# Tuning an antibody against Bradyrhizobium japonicum ID483

The target, the putative protein ID483 (AF322013): MPKKAVKLPNGAVWASQKDAEAHFREIRDKFPPRNKIGPGPEFEDLLALLTLYDINWPAEESKIGSGVSYFETRINRTNGGRTIGFWVVRSDGTSLDFSFIKAIAWASRQS

The starting antibody Fv: VH: QVQLQQSGTELKKPGASVKISCKATGYTFTSHWMEWIKQRPGHGLEWIGEIDPGKGETNYNENFKGKATFTANTSSNTVYMQLSSLTSEDSAVYYCARDFDDEFIDYWGQGTLVTVSA VL: DIVMTQSQKFMSTSVGDRVSVTCKASQNIKNAVAWYQEKPGQSPKTLIYSAILRASGVPDRFTGSASGTDFTLTITNVQSEDLAEYFCQQYSSYPLTFGGGTKLEIK

Co-folded model of the target and the binder:
């Protein structure tokens, strides 16, 4: 198993992708669907992760867009199931989902 | 104003089939999944399954696979549930209900009573 | 399948009282719980979603709470029009499942 550290712009560090995934999974599990993840340590970690991930997208496809107002979890349909994922709510009221697994994989490659 | 108008009471014999309609008004029909729920007299509520009326995608409770079939007609903003091979255990009130944002039900139809007797 | 258990099938109360309807999930469902009210002769109405959030138009005397896998619908200042059957429902995973219901009688 590769031991690539994950480091975010806010200074958060994990020894592996697995450890980072466990952290963000714990955040996901803490907040009921549709409950605001506003200012605080969970928000700061999500913002740092998404900020780093967002460099993959041209400006018109930015997940951050007009700026982050808050995060929340929502239930999404998947093939044969239902899963809980993160959504970003932007300053203009629009919202998008994002994959914390893919974002963490991207972050590990930026070290 | 969201409304889900279901078809009327059905009296059927064992072995027959029945098709229940649910006409949606007051919102964009293809923007919400539709749920189907069974309520037997003196019993609780049982989820039958759901349909995405825009794409035709369906999810069925395993207990209703082969019993229930969902279809949708986007021209008439109507979803349908067909129940096949009816038995007395299919006697119930059946609801269509609108899903909100892939999560919970926000509006219920008025219900359709199906009675199966010899 | 996730079993939603409402252990009290009947409850009796009086106008002005406080009453709590309970519901237990057989596993962690991350508060993906709705509460429905079914009055006699009417179709169900959604009261609560996400275990704690009130649906639009629902009076503030209805509140939802959660502790682990235990979920509670609390009605304060009970009114005569609260005569109904109350159901919990999980929407965390397929199949969607309902509690067996609790009939609330008003003296």
């Amino acid at each position: 198993m590769p031991k690539k550290a994950v480091k975010l712009p806010n200074g958060a560090v994990w020894a592996s992708q697995k450890d980072a995934e466990a952290h963000f999974r714990e955040i996901r599990d803490k907040f009921p669907p549709r409950n605001k993840i506003g200012p605080g340590p969970e928000f700061e970690d999500l913002l740092a992760l998404l900020t780093l991930y967002d460099i993959n997208w041209p400006a018109e496809e930015s997940k951050i867009g007009s700026g982050v107002s808050y995060f929340e979890t929502r239930i999404n349909r998947t093939n044969g199931g239902r899963t809980i994922g993160f959504w970003v709510v932007r300053s203009d009221g629009t919202s998008l989902d994002f994959s914390f697994i893919k974002a963490i994989a991207w972050a590990s490659r930026q070290s | 104003q969201v409304q889900l108008q279901q078809s009327g009471t059905e009296l059927k014999k064992p072995g027959a089939s029945v098709k229940i309609s649910c006409k949606a008004t007051g919102y964009t029909f293809t923007s919400h999944w539709m749920e189907w729920i069974k309520q037997r007299p003196g019993h609780g509520l049982e989820w039958i399954g759901e349909i995405d009326p825009g794409k035709g995608e369906t999810n069925y409770n395993e207990n209703f696979k082969g019993k229930a079939t969902f279809t949708a007609n986007t021209s008439s903003n109507t979803v349908y549930m067909q129940l096949s091979s009816l038995t007395s255990e299919d006697s119930a009130v059946y609801y269509c209900a609108r899903d909100f944002d892939d999560e919970f039900i926000d509006y219920w139809g008025q219900g359709t009573l199906v009675t199966v007797s010899a | 399948d996730i079993v939603m258990t409402q252990s009290q099938k009947f409850m009796s109360t009086s106008v002005g009282d406080r009453v709590s309807v309970t519901c237990k999930a057989s596993q962690n469902i991350k508060n993906a719980v709705a509460w429905y009210q079914e009055k006699p002769g009417q179709s169900p109405k959604t009261l609560i979603y996400s275990a704690i959030l009130r649906a639009s138009g629902v009076p503030d005397r209805f509140t939802g709470s959660a502790s682990g896998t235990d979920f509670t619908l609390t009605i304060t200042n009970v009114q005569s029009e609260d005569l109904a059957e109350y159901f919990c429902q999980q929407y965390s995973s397929y199949p969607l499942t309902f509690g067996g219901g609790t009939k609330l009688e008003i003296k």

The site has two main parts. A loop carries Pro32, Pro33 and Arg34, just beyond helical Asp29, while strands present Ile75, Arg77 and Arg82. Acidic heavy-chain residues pair with Arg34 and Arg77, and the light chain meets the prolines, Ile75 and Arg82.

Antibody residues carry H: or L: for the heavy or light chain, target residues have no prefix, and numbering is sequential along each chain. Each mutant is built from and compared with the reference, the best design so far. Structures and outcomes alike are computed predictions, not laboratory measurements.

## CDR-H3 and CDR-L2

Is H:Asp102→Phe likely to strengthen binding? No, it probably weakens it. In CDR-H3, H:Asp102 forms a salt bridge with Arg77 and a backbone hydrogen bond with Arg82. Phenylalanine removes the charge and adds a bulky ring, plausibly a poor match for this polar spot. The mutant has no reliable modelled position on the target, so its contacts are unknown.

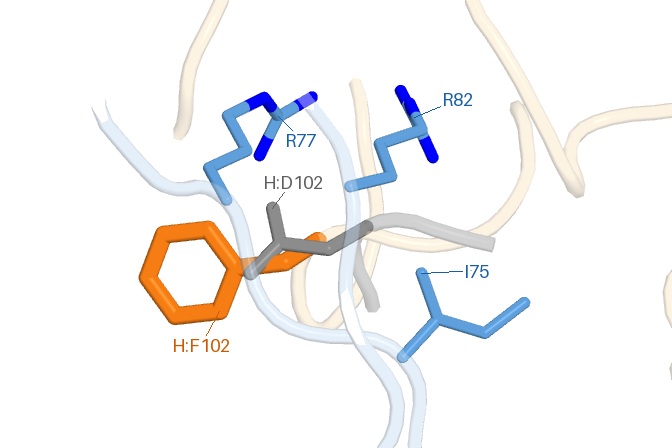
H:Asp102→Phe beside Ile75, Arg77 and Arg82, with the old side chain gray, the new one orange and target residues blue. In every panel, a dashed line is a polar contact in that particular model; the text follows the consensus of the predictions, so the two can differ.

If you try H:Asp102→Trp + L:Ser50→Tyr, what do you anticipate for binding? A large predicted decline. L:Ser50, in CDR-L2, hydrogen-bonds to the backbone of Pro33. Two small polar residues become large aromatics, and no convincing complex emerges. Crowding may be responsible, but the two effects cannot be separated.

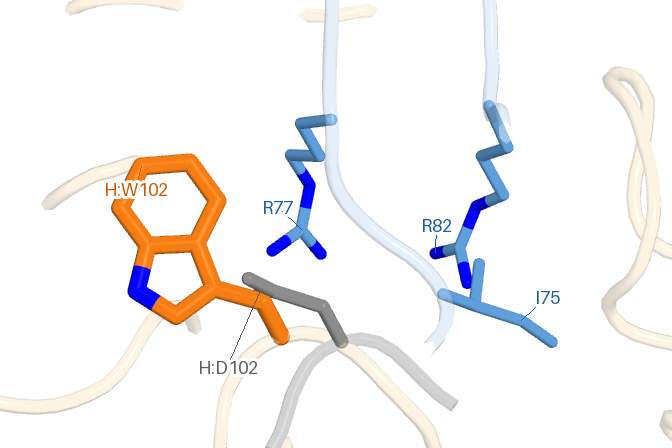
H:Asp102→Trp near Ile75, Arg77 and Arg82.

Does L:Ser50→Gly give better predicted affinity than the reference has? No, about equal, so the starting design stays. Glycine gives up the hydrogen bond to Pro33 and makes no lasting contact, which suggests that this bond contributes little here.

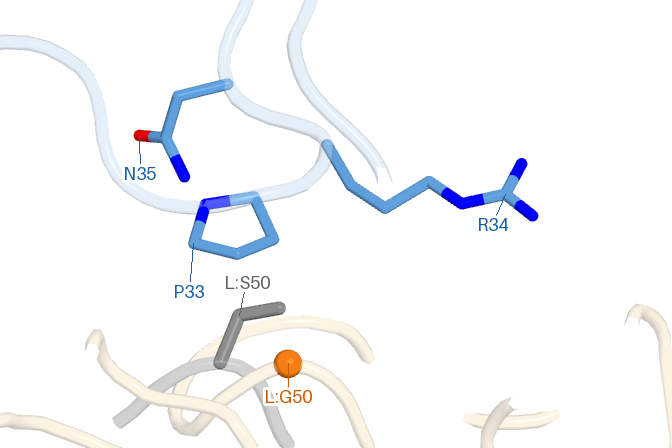
L:Ser50→Gly beside Pro33, Arg34 and Asn35.

## CDR-L1 and the proline loop

Is H:Asp101→Gly + L:Asn31→Tyr likely to strengthen binding? Yes, likely, and this mutant becomes the reference. In CDR-H3, glycine surrenders a salt bridge to Arg34 and only grazes Arg34 and Ile75. In CDR-L1, tyrosine lies against both Phe31 and Pro32, where asparagine reaches only the proline.

Elsewhere, H:Phe100 settles against Arg34, L:Ser50 rests on Pro33 and H:Glu50 gains a salt bridge to Arg82. That arginine loses its hydrogen bond with L:Tyr94 and its contact with L:Leu96. An aromatic ring plausibly suits the nonpolar Phe31 and Pro32, but either change could account for the gain.

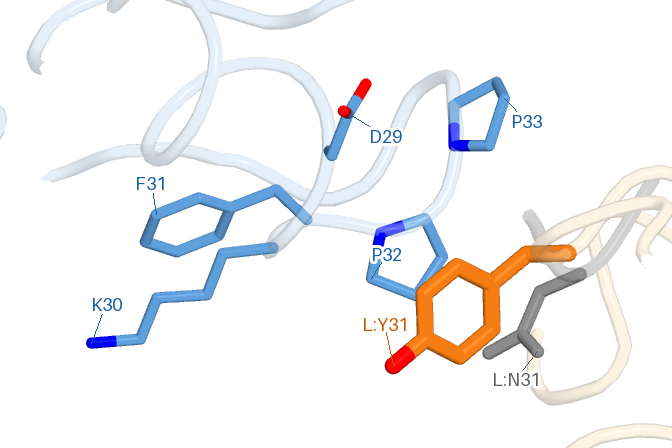
L:Asn31→Tyr beside the target stretch from Asp29 to Pro33.

What would you expect L:Tyr31→Glu to do to binding? The prediction is a steep decline, with no dependable pose. The ring covering Phe31 and Pro32 gives way to a carboxylate, which is probably costly to bury there and may be repelled by Asp29.

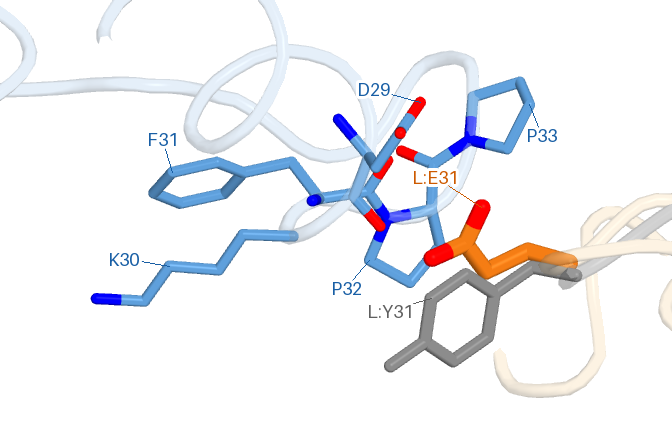
L:Tyr31→Glu laid onto the earlier design's pose, near Asp29, Phe31 and Pro32.

Does L:Lys30→Leu give better affinity than the reference has? Yes, better predicted affinity, and the change is carried forward. Lysine touches Asp29 and forms a salt bridge with it, but also sits near the positive Arg28. Leucine keeps only the packing against Asp29. Relief from charge repulsion may outweigh the lost salt bridge.

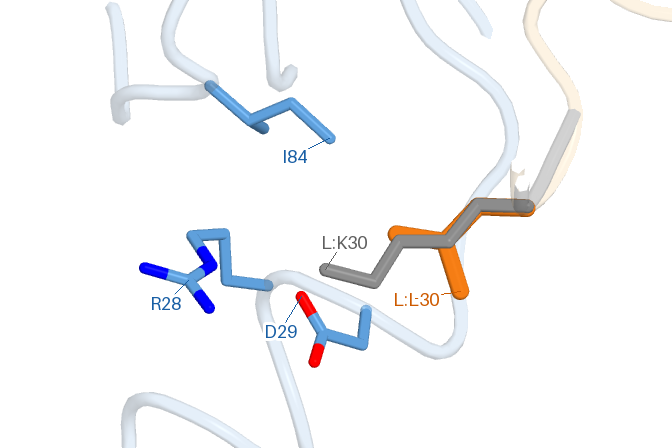
L:Lys30→Leu with Arg28, Asp29 and Ile84.

## Beside Arg82 and Arg34

Is L:Leu96→Asn likely to strengthen binding? No, it is probably neutral, and leucine stays. This CDR-L3 residue lies against Arg82 in the current reference, and asparagine hydrogen-bonds to it instead. H:Asp102 gains contact with Asn76 and a bond to the Arg77 backbone, but both it and H:Glu103 lose their backbone bonds to Arg82. The exchanges appear to cancel.

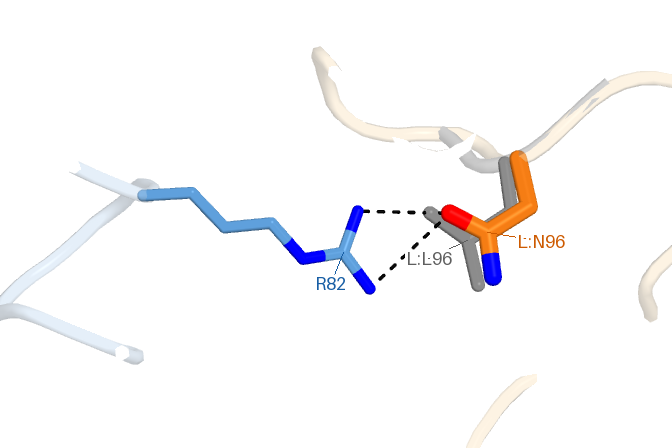
L:Leu96→Asn next to Arg82.

If you try H:Phe100→Tyr, what happens to predicted binding? Essentially nothing, so phenylalanine remains. Either ring in this CDR-H3 position rests against Arg34, and the added hydroxyl finds no partner on the target.

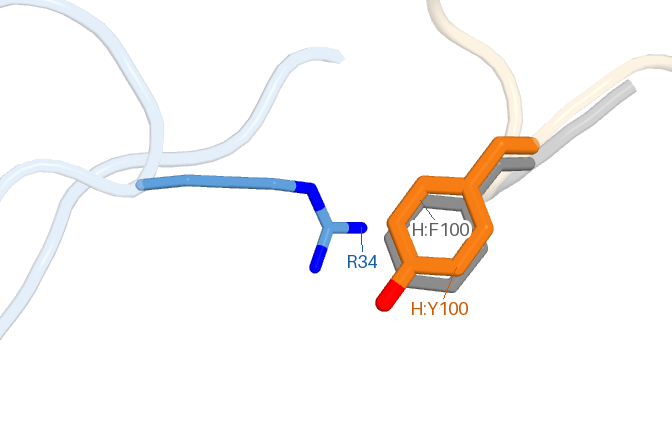
H:Phe100→Tyr next to Arg34.

## CDR-L1 between loop and strand

Does L:Ala32→Val improve on the reference's affinity? Yes, modelled affinity is better, making this the new reference. Alanine scarcely reaches Ile75, whereas valine packs against it. The extra methyl groups probably fill a small hydrophobic gap, and the gain comes even though L:Tyr31 loses contact with Phe31.

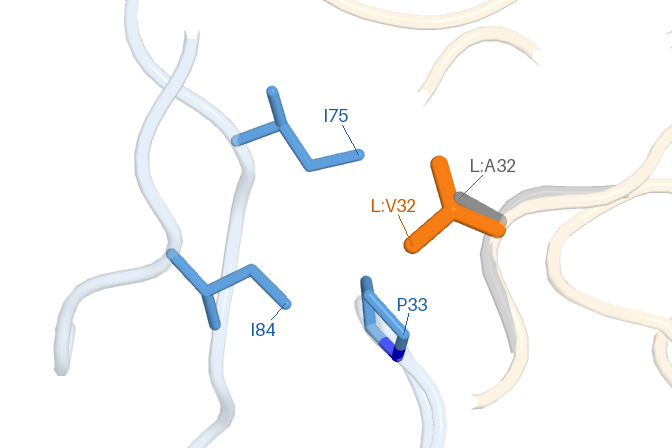
L:Ala32→Val among Pro33, Ile75 and Ile84.

Is L:Tyr31→Phe likely to tighten binding? No, it is probably neutral, and tyrosine is kept. Phenylalanine retains the contact with Pro32 and recovers the one with Phe31. The ring, more than the hydroxyl, seems to be what counts.

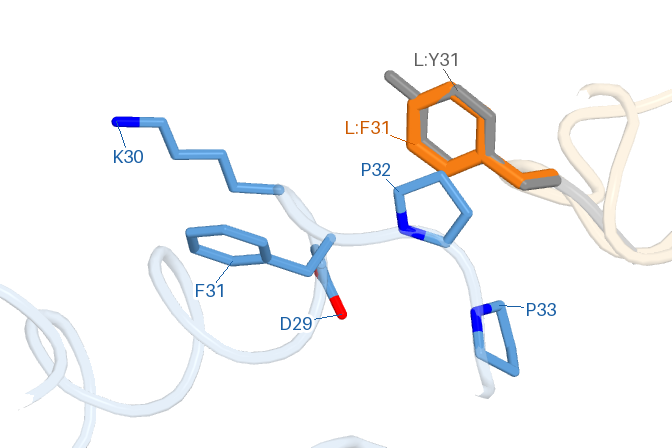
L:Tyr31→Phe beside Phe31, Pro32 and Pro33.

## Around Arg77 and Arg82

What do you anticipate for binding with H:Glu35→Ser? Essentially no predicted change, so the reference stands. This CDR-H1 glutamate forms a salt bridge with Arg77, while serine has no stable contact. H:Glu50 also loses its bridge to Arg82, L:Tyr94 switches its hydrogen bond from Arg77 to Arg82, and H:Asp102 gains one to the Arg77 backbone. The remaining acids around Arg77 may cover the loss.

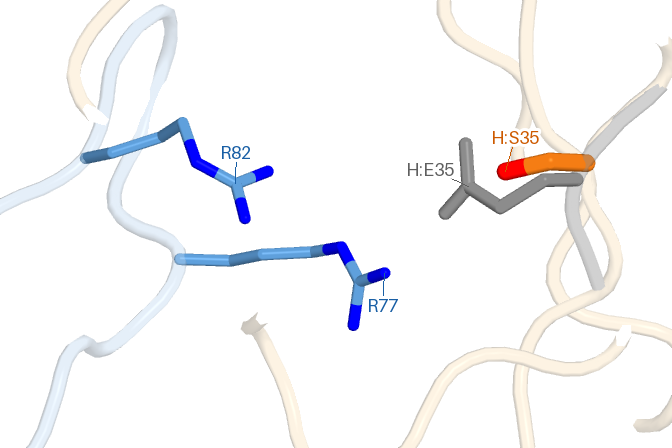
H:Glu35→Ser with Arg77 and Arg82.

Does H:Asp99→Glu + H:Asp102→Asn give better affinity than the reference has? No, computed affinity is about equal, and neither change is kept. The longer H:Glu99 bridges to Arg82 as well as Arg77. H:Asn102 replaces the salt bridge to Arg77 with a hydrogen bond and loses contact with Asn76, but keeps the backbone bond to Arg82. The charge of H:Asp102 thus seems dispensable, at least alongside H:Glu99.

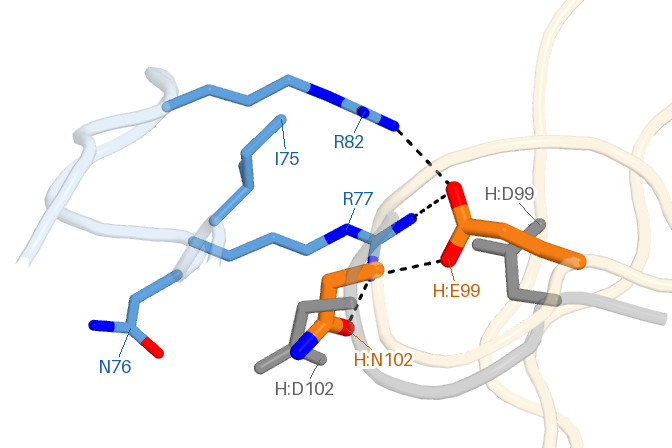
H:Asp99→Glu + H:Asp102→Asn near Ile75, Asn76, Arg77 and Arg82.

Is L:Tyr94→Asn likely to strengthen binding? No, it probably makes little difference, and tyrosine stays. This CDR-L3 ring covers Gly80, Gly81 and Arg82 and hydrogen-bonds to Arg77, while asparagine only bonds to Arg82. H:Glu35 gains a salt bridge to Arg82, H:Asp102 trades its Arg77 bridge for a backbone bond, and both H:Asp102 and L:Tyr91 lose backbone bonds to Arg82. The contacts do not explain why these losses cost so little.

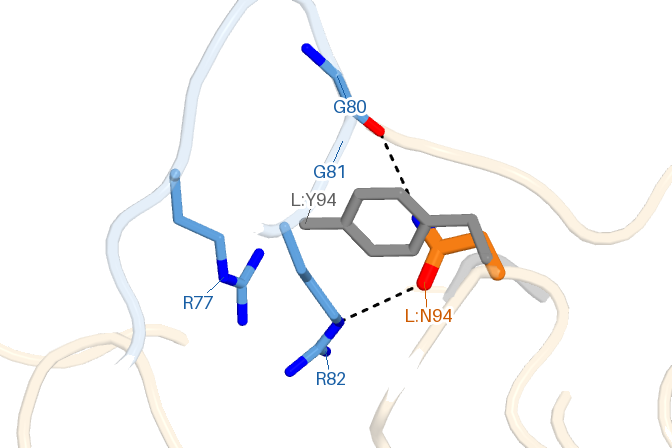
L:Tyr94→Asn with Arg77, Gly80, Gly81 and Arg82.

## Along Pro32, Pro33 and Arg34

If you try L:Tyr31→Ile + L:Ser50→Ile, how should binding respond? With a large predicted decline. Both original residues touch Pro32, and the serine also nestles against Pro33 and bonds to its backbone. Branched side chains may fit this surface badly, but the mutant cannot be placed reliably and neither change can be singled out.

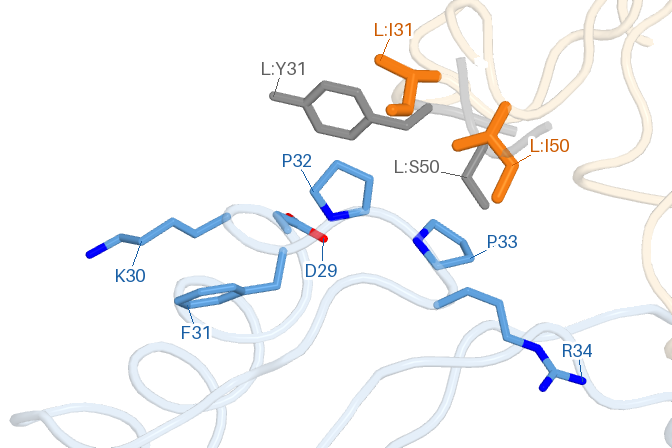
L:Tyr31→Ile + L:Ser50→Ile along the target stretch from Asp29 to Arg34.

Does L:Ser50→Met give better affinity than the reference has? No, far poorer predicted affinity, with no well-defined complex. A long side chain replaces the serine tucked against both prolines. Since glycine is tolerated in the starting design, excess bulk is a likelier cause than the missing hydrogen bond.

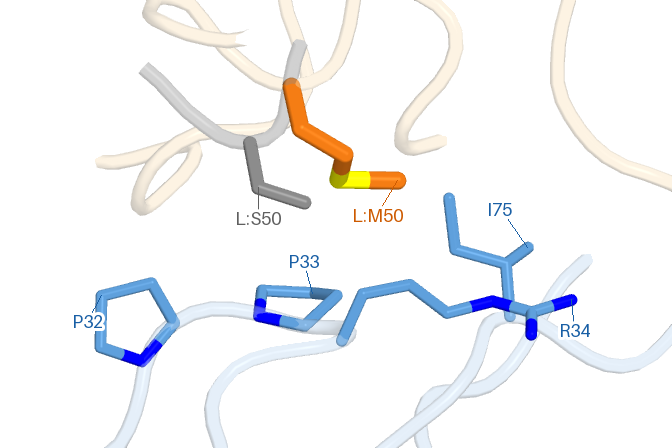
L:Ser50→Met beside Pro32, Pro33, Arg34 and Ile75.

Is H:Gly101→Ala + L:Ser50→Asp likely to strengthen binding? No, it probably weakens it greatly, and the pose becomes uncertain. Aspartate would put a negative charge by the Pro33 backbone oxygen, where serine can donate a hydrogen bond. Alanine might restrict CDR-H3 where glycine only brushes Arg34 and Arg77. Either or both could be responsible.

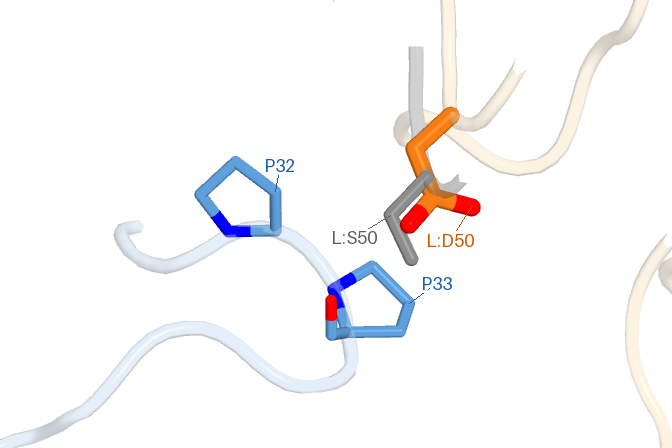
L:Ser50→Asp beside Pro32 and Pro33.

What outcome for binding do you anticipate from H:Glu103→Tyr? A large predicted decline. This CDR-H3 glutamate lies against Arg34, Arg74 and Ile75, forms a salt bridge with Arg34, and makes hydrogen bonds to the Ile75 backbone and, through its own backbone, to Arg82. Tyrosine instead lies along Ile75, Asn76, Arg77 and Arg82, bonding to the Arg77 backbone. H:Asp102 leaves Arg77 and Arg82 to pair with Arg34 and touch Arg74. The glutamate apparently holds CDR-H3 in register across both parts of the site.

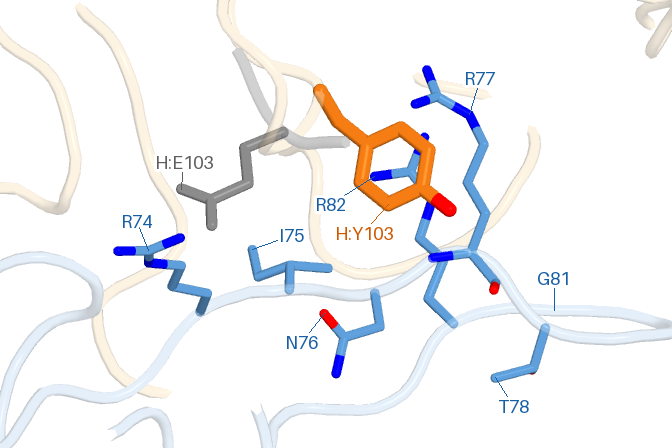
H:Glu103→Tyr among Arg74, Ile75, Asn76, Arg77 and Arg82.

## The whole interface

The best design carries H:Asp101→Gly + L:Lys30→Leu + L:Asn31→Tyr + L:Ala32→Val. It is predicted to bind far better than the start, with a confidently modelled interface.

Its sequence: VH: QVQLQQSGTELKKPGASVKISCKATGYTFTSHWMEWIKQRPGHGLEWIGEIDPGKGETNYNENFKGKATFTANTSSNTVYMQLSSLTSEDSAVYYCARDFGDEFIDYWGQGTLVTVSA VL: DIVMTQSQKFMSTSVGDRVSVTCKASQNILYVVAWYQEKPGQSPKTLIYSAILRASGVPDRFTGSASGTDFTLTITNVQSEDLAEYFCQQYSSYPLTFGGGTKLEIK

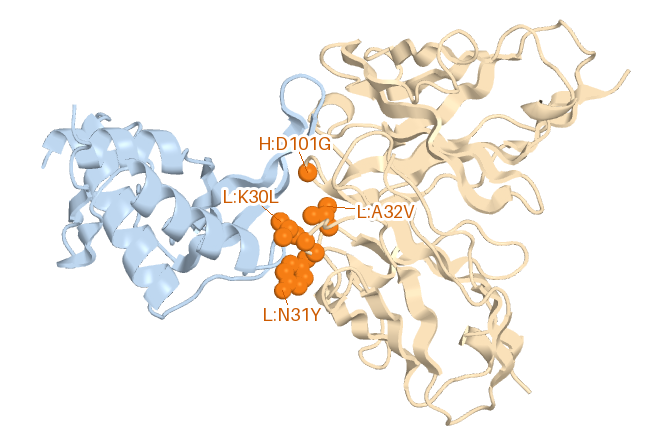
The final complex, with the target pale blue, the binder pale orange and side chains that differ from the start as orange spheres.

The predictions favor an acidic heavy chain facing the target's arginines. H:Glu103 anchors Arg34 and Ile75, while H:Trp33, H:Glu35, H:Glu50, H:Asp99 and H:Asp102 surround Arg77, a cluster that tolerates some small polar replacements. L:Tyr91, L:Tyr94 and L:Leu96 meet Arg82, and H:Phe100, L:Tyr49 and L:Leu53 flank Arg34.

In CDR-L1, they favor largely nonpolar contacts: leucine at L:30 near Arg28 and Asp29, an aromatic ring at L:31 over Pro32, and valine at L:32 against Ile75. Position L:50 does best small and uncharged, and glycine fits at H:101, although its own contribution is unresolved. They disfavor bulk at L:50, an acid at L:31, and aromatic replacements for H:Asp102 or H:Glu103.